Side-chain swaps in a minibinder designed against a globin

The target was a eukaryotic globin-family protein, possibly one domain of a longer chain: MQSLQEKASEWSGVANGDAFAIDDGNVFEALGGTTQPFVDLSTNFYTRVYEDEEEWFRQIFAGSKKEDAIQNQYEFLVQRMGGPQLFSQRRGHPALIARHRPFPVTHKAAERWLHHMQQAVDTTESIDAGTKTKMMNFFRHTAYFLVAGNEMTRQGHGTSCKCKHGESKPAE

The starting binder was an 82-residue miniprotein: SIEELIAKYVDLSLKELIELAKSGKITEDEFFDIFYAGAYKKKDRLMAENKGDPEKQKEIAKEYRRLVRNSDLYDVETLELQ

Backbone model:
């Protein structure tokens, strides 16, 4: 059986080494050692998501306030990229596959999520080009990891995945 | 206390630690705290064994940083399936 990491690499086109290049150093410190770049990124991203013209995509996020989604994502990204454990201190272990189980995490949802994240990253001026590349490789690989993880947990239930939330919007 | 659980279980294999969590003897948060402590203990040992080889020490630090940070993707159930 192919592992979730192997599926993520295959579906995203991103090798594991490139996906986790964000861990070669401390991205949080490299961006100035504050939360603001991550707040800006998550604000740019969720502004796009909550204004998305496609109702099927917006509805994935309807159970959350925009401000709560922003906070959950930037706290996770800060923690994931070498900063303080903001997400875990407030919400416990991230467990991204499990937190995405209530939502239809599909290939199409992942592709639309990644489109918005690419645009958000591209327009966040406080992030240098090298870091933008590492972040997008991580996001691409992780988005498809969550698709694969959702499919694995649903094989015994007979339901299909339709939509995607991304790695940094677990439950609420 | 979590300090007592770490002292008791830090040297268990991943498989053994998963069985403790599945049996309910530790919570999922406790599982990951013990898992992190074990990873850091192994990292510290390897760093000491490679004192004087800073390039090897950088590789060791990177490997364990990836290990710990990637655990955020999993819970106990999905980690066992891998």
């Amino acid at each position: 059986m192919q592992s979730l990491q192997e599926k993520a690499s295959e579906w995203s086109g991103v090798a594991n080494g490139d996906a986790f290049a964000i861990d070669d150093g401390n991205v949080f410190e490299a961006l100035g050692g504050t939360t603001q770049p991550f707040v800006d990124l998550s604000t740019n991203f969720y502004t796009r998501v909550y204004e998305d013209e496609e109702e099927w995509f917006r509805q994935i996020f309807a159970g959350s306030k925009k401000e709560d989604a922003i906070q959950n994502q930037y706290e996770f990204l800060v923690q994931r990229m070498g900063g303080p454990q903001l997400f875990s201190q407030r919400r416990g272990h991230p467990a991204l596959i499990a937190r995405h189980r209530p939502f239809p995490v599909t290939h199409k949802a992942a592709e639309r999520w990644l489109h918005h994240m690419q645009q958000a990253v591209d327009t966040t001026e406080s992030i240098d080009a090298g870091t933008k590349t590492k972040m997008m490789n991580f996001f691409r690989h992780t988005a498809y990891f969550l698709v694969a993880g959702n499919e694995m947990t649903r094989q015994g239930h007979g339901t299909s995945c339709k939509c995607k939330h991304g790695e940094s919007k677990p439950a609420e | 206390s979590i300090e007592e659980l770490i002292a008791k279980y830090v040297d268990l294999s991943l498989k053994e630690l998963i069985e403790l969590a599945k049996s309910g003897k530790i919570t999922e948060d406790e599982f990951f705290d013990i898992f992190y402590a074990g990873a850091y203990k192994k990292k510290d040992r390897l760093m000491a064994e490679n004192k004087g080889d800073p390039e090897k020490q950088k590789e060791i630090a990177k490997e364990y940083r990836r290990l710990v940070r990637n655990s955020d993707l999993y819970d106990v159930e999905t980690l066992e399936l891998q």

The binder's fourth helix lay across the target's F20, D23, D24 and R80, and its end formed backbone hydrogen bonds with the target's A95, L96 and I97. The third helix met the target loop bearing H93, while the C-terminal stretch reached the target's L4, I97 and M152. All structures and effects described here were predicted by computation and judged at the interface, not measured. Each swap was made in the binder, on the running best.

1. The first design swapped S to G at position 1, where the N-terminal serine had no lasting contact with the target. Predicted affinity was essentially unchanged. Glycine made no contact either, so the interface probably had little way of sensing the difference. The starting design remained the running best.

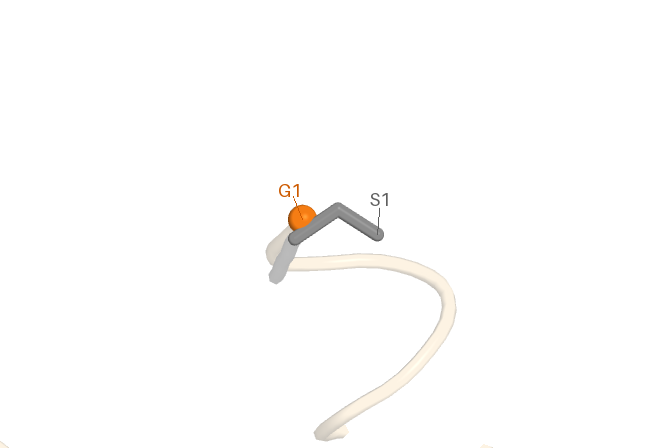
The S to G swap at position 1, with no target residue near enough to draw; close-ups show the old side chain in gray, the new one in orange and target residues in blue. These views use one predicted model apiece and draw its polar contacts as dashes; the text follows the consensus of the predictions, so the two can differ.

2. Next came R to F at position 69, in the fourth helix. The arginine formed a salt bridge with the target's D23 and lay against its R80, despite their shared positive charge. This design was predicted to bind far worse. Phenylalanine still touched R80 but could not pair with D23, the binder moved on the target, and its N70 lost contact with F20 and R80. A rigid, nonpolar ring seemed ill suited to this charged patch.

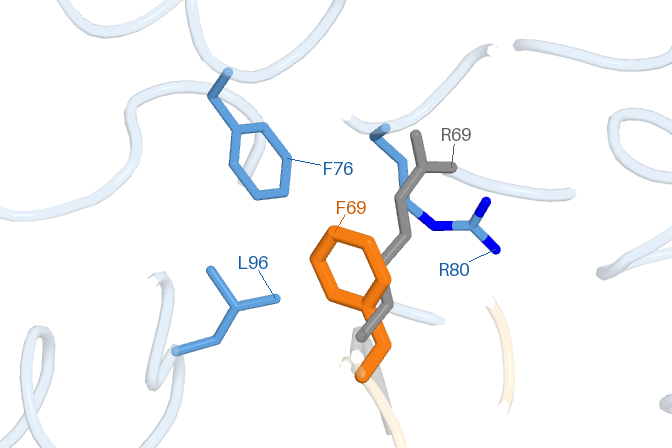
The R to F swap at position 69 with target F76, R80 and L96, the old binder superimposed on the new pose.

3. In the fifth helix, the swap was T to S at position 78, whose threonine rested against the target's I97 and M152. Predicted affinity increased, and this became the running best. Serine kept only the I97 contact, while the binder's D75 gained a salt bridge with the target's R101. Removing a methyl group may have let this segment settle into a position that allowed the charges to pair.

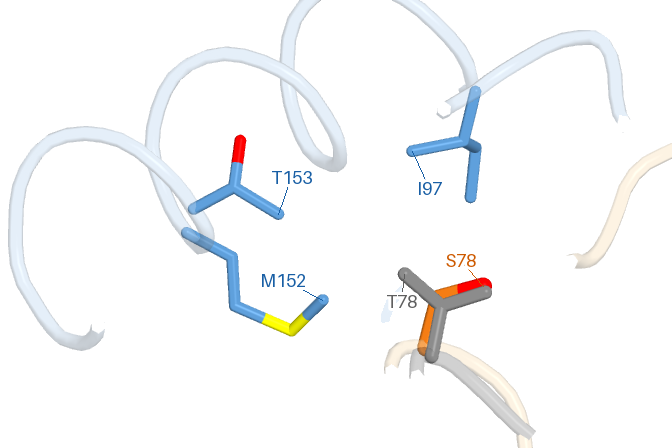
The T to S swap at position 78 with target I97, M152 and T153.

4. This design tried R to K at position 69, replacing the arginine that paired with the target's D23 and leaned on R80. It was predicted to bind about as well as the running best and was not kept. Lysine gave up the salt bridge, but stayed against R80 and hydrogen-bonded to the backbone of the target's Q79. The D23 pairing was apparently replaceable, provided the side chain remained long, flexible and positive, as phenylalanine was not.

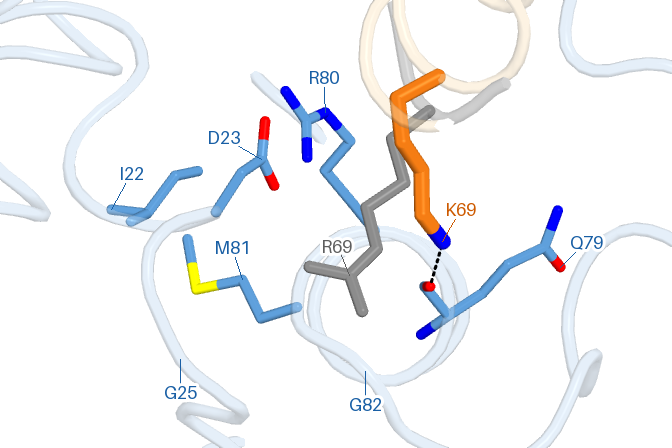
The R to K swap at position 69 with target residues including D23, Q79 and R80.

5. One helical turn earlier came R to K at position 66. This arginine touched the target's F20 and D23, hydrogen-bonded to the F20 backbone and formed a salt bridge with D24. Predicted affinity decreased, so arginine stayed. Lysine retained only the D23 contact, and the binder's N70 lost its hydrogen bond to the target's R80. Charge alone was probably not enough, since arginine's flat guanidinium group can engage several partners at once.

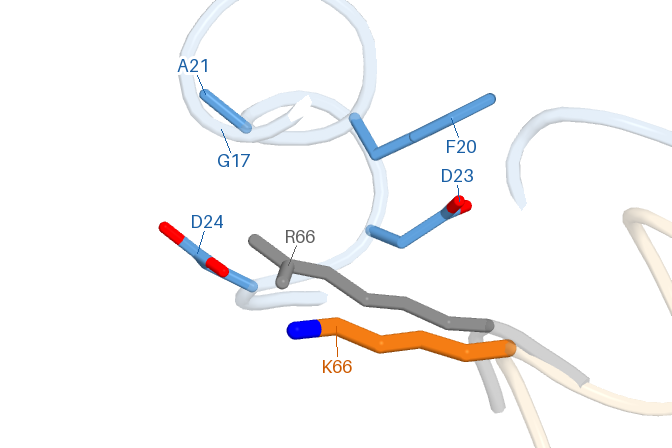
The R to K swap at position 66 with target residues including F20, D23 and D24.

6. At the end of the fourth helix, the swap was L to I at position 73. The leucine nestled against the target's L96 and F145, with backbone hydrogen bonds to L96 and I97. The design was predicted to bind worse and was set aside. Isoleucine preserved those bonds and the F145 contact, but its side chain met I97 instead of L96. The two residues are the same size, so branching closer to the backbone probably made the poorer fit.

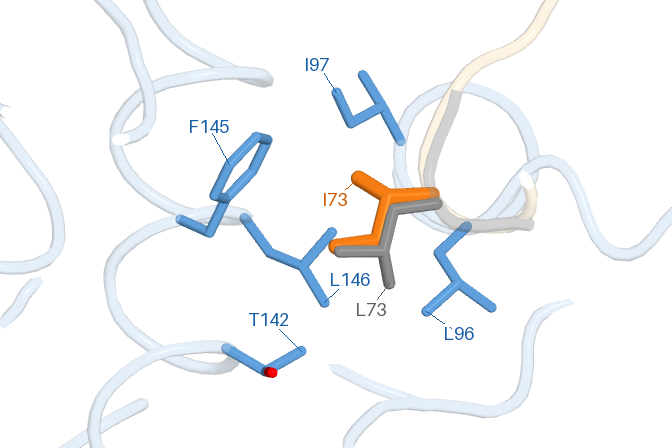
The L to I swap at position 73 with target residues including L96, I97 and F145.

7. The same leucine, seated against the target's L96 and F145, was the subject of L to A at position 73. Predicted affinity fell sharply. The binder adopted a different pose, in which alanine only grazed the target's L4 and I97 and the backbone hydrogen bonds were gone. Taken with isoleucine, this suggested that leucine's bulk anchored the segment while its shape refined the fit.

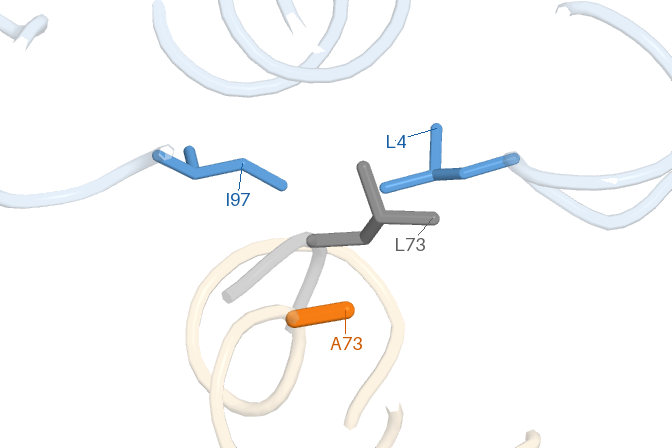
The L to A swap at position 73 with target L4 and I97, the old binder superimposed on the new pose.

8. Next door came D to W at position 72. The aspartate touched the target's P94 and made backbone hydrogen bonds with A95 and L96. This design was predicted to bind better and took over as the running best, with S78 retained. Tryptophan kept those interactions and also reached the target's F76, Q79, R80 and Q85. Its broad ring likely covered surface that a short acid could not, outweighing the contacts lost by the binder's R65 and N70.

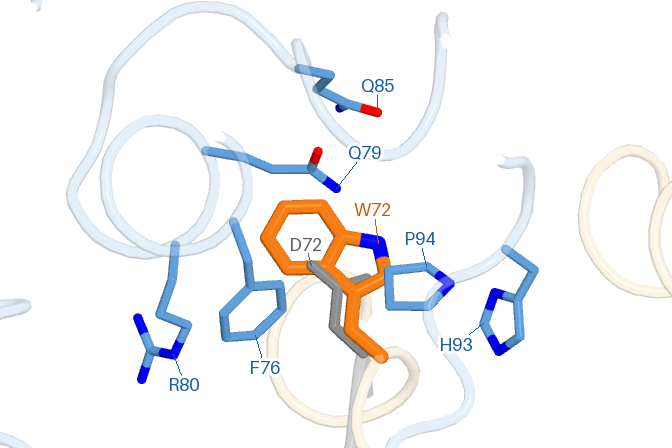
The D to W swap at position 72 with target residues including F76, Q79, R80, Q85 and P94.

9. At the C-terminus, the swap was Q to W at position 82, where glutamine lay against the target's L4. A large decrease in predicted affinity followed, and glutamine stayed. Tryptophan lost the L4 contact and made only a hydrogen bond from its backbone to the target's S3, while the binder's Y74 came away from I97. The bulky ring seemed to find no surface to settle on.

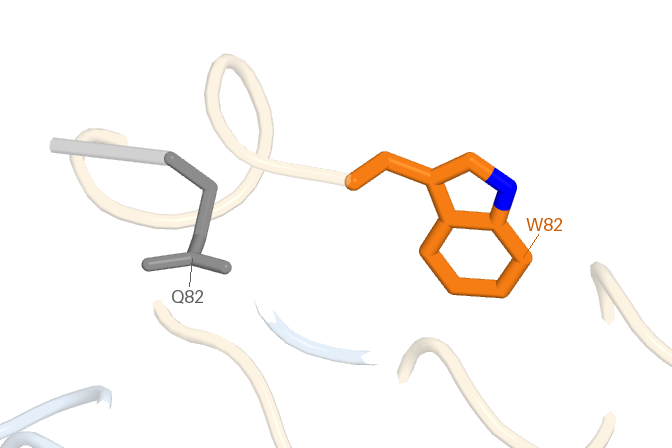
The Q to W swap at position 82, the old binder superimposed on the new pose, with no target residue near enough to draw.

10. In the third helix came Y to R at position 36, whose tyrosine hydrogen-bonded to the target's H93. Predicted affinity increased, and R36 joined W72 and S78 in the running best. Arginine itself only brushed H93, so its own contacts did not explain the gain. The effect may have been indirect, because the binder's E28 now met H93, R65 regained a hydrogen bond to the target's D23 backbone, and R66 returned to F20.

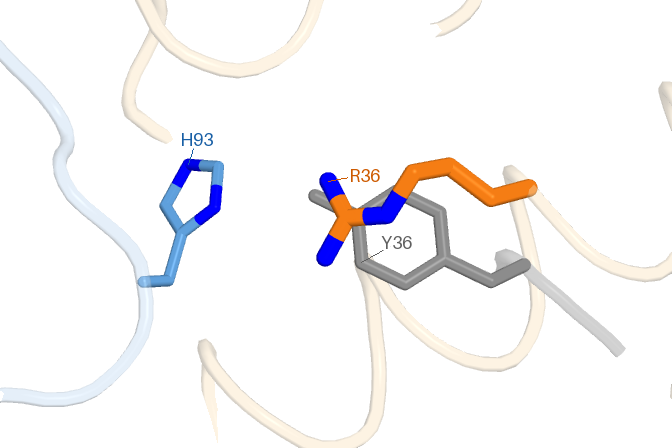
The Y to R swap at position 36 with target H93.

11. This design reversed a charge, with E to K at position 77, where glutamate made only glancing contact with the target's R101. Predicted affinity held about level, and the swap was not carried forward. Lysine hydrogen-bonded to the backbone of the target's T153. At the rim of an interface, such a bond probably gains little over one made with water.

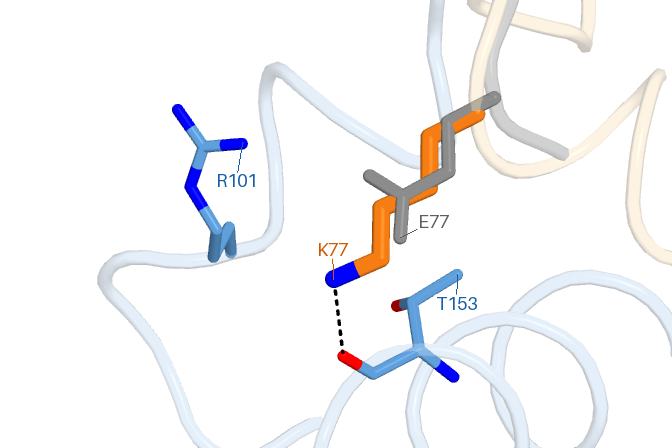
The E to K swap at position 77 with target R101 and T153.

12. The following swap was E to D at position 28, shortening a side chain that rested on the target's H93. There was no appreciable change in predicted affinity, and the running best stood. Aspartate made no persistent contact with the target, which suggested that the glutamate's touch on H93 contributed little.

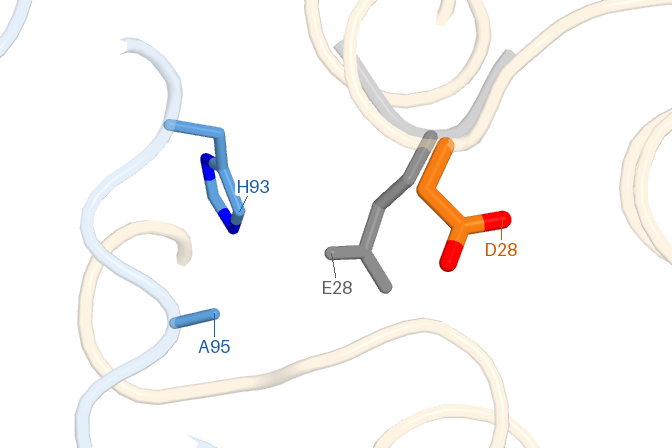
The E to D swap at position 28 with target H93 and A95.

13. Back in the fifth helix came S to F at position 78, where serine touched the target's I97. The design was predicted to bind much worse, so serine remained. Phenylalanine actually reached more of the target, meeting L4, I97, G149 and M152. Since serine had also outdone threonine, the likely reading was that space here was tight and the extra contacts reflected crowding.

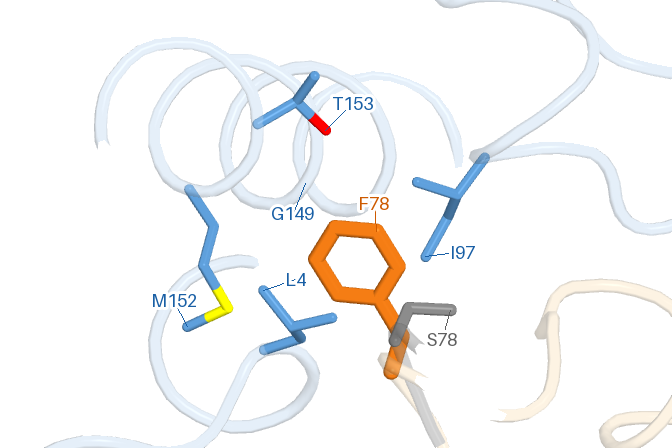
The S to F swap at position 78 with target residues including L4, I97, G149 and M152.

14. The next design made the swap S to G at position 71, a fourth-helix residue that only skimmed the target's H93. Predicted affinity decreased steeply, and the design was dropped. Glycine's backbone hydrogen-bonded to H93, but the binder's N70 lost the target's F20, W72 lost Q79, and R65 lost its bond to D23. Glycine favors flexibility over helix formation, and it may have loosened the turn that presented W72 and L73.

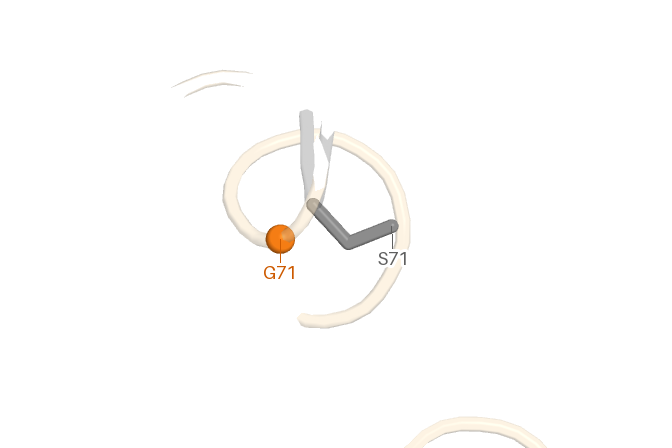
The S to G swap at position 71, with no target residue near enough to draw.

15. The swap D to M at position 29 replaced an aspartate that hydrogen-bonded to the backbone of the target's H93. It was predicted to bind worse and was not adopted. Methionine lay against the target's G92 and H93 without that bond. Nonpolar contact was probably poor compensation for depriving a loop backbone of its polar partner.

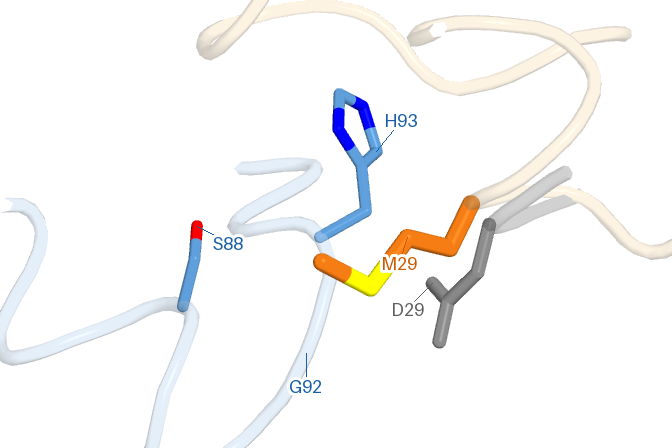
The D to M swap at position 29 with target S88, G92 and H93.

16. At the C-terminus again came Q to F at position 82. In the running best, this glutamine both touched the target's L4 and hydrogen-bonded to its backbone. Predicted affinity went down, leaving glutamine in place. Phenylalanine kept the contact but had no side-chain group to make the bond. With tryptophan also disfavored, the position appeared to prefer a slim polar side chain to an aromatic one.

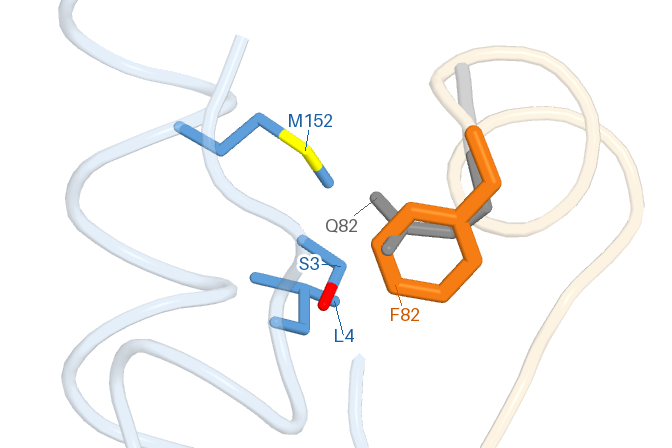
The Q to F swap at position 82 with target S3, L4 and M152.

17. In the third helix, the swap was F to E at position 32, where the phenylalanine ring lay against the target's H93. This design was predicted to bind far worse and was discarded. Glutamate still touched H93 and added a hydrogen bond to the target's S88, but the binder shifted and its W72 lost Q79. A charged group that favors water was probably a poor substitute for a ring covering the histidine.

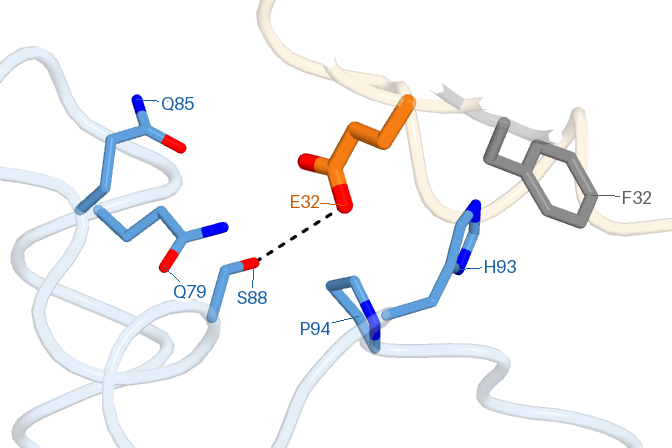
The F to E swap at position 32 with target residues including Q85, S88 and H93.

The best design overall was design 10, which combined T to S at position 78, D to W at position 72 and Y to R at position 36. It had a confidently modelled interface and was predicted to bind far better than the start.

Its sequence was: SIEELIAKYVDLSLKELIELAKSGKITEDEFFDIFRAGAYKKKDRLMAENKGDPEKQKEIAKEYRRLVRNSWLYDVESLELQ

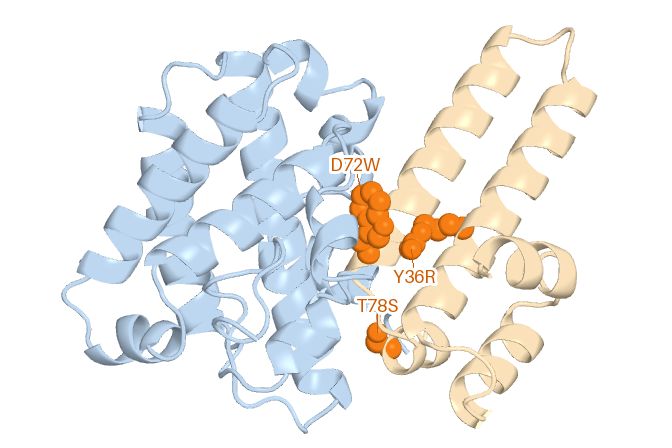
The whole final complex, with the target in pale blue, the binder in pale orange and the side chains that differ from the start as orange spheres.

The predictions favored an interface centered on binder positions 72 and 73, with their backbone hydrogen-bonded to the target's A95 to I97. Position 72 did best with a broad aromatic reaching the target's Q79, R80, Q85 and P94, and position 73 with leucine against L96 and F145. Facing the target's F20, D23, D24 and R80, the binder was best served by arginine at 66 and either arginine or lysine at 69.

Around the target's H93, the predictions favored a hydrogen-bonding aspartate at 29, an aromatic ring at 32 and, for less clear reasons, arginine over tyrosine at 36. They also preferred a small residue at 78, beside the target's I97, and glutamine at 82, beside L4. Positions 1, 28 and 77 tolerated the swaps tried. The changes to avoid, by these predictions, were aromatics at 69, 78 or 82, glycine at 71, a smaller or differently branched residue at 73, lysine at 66, methionine at 29 and an acid at 32.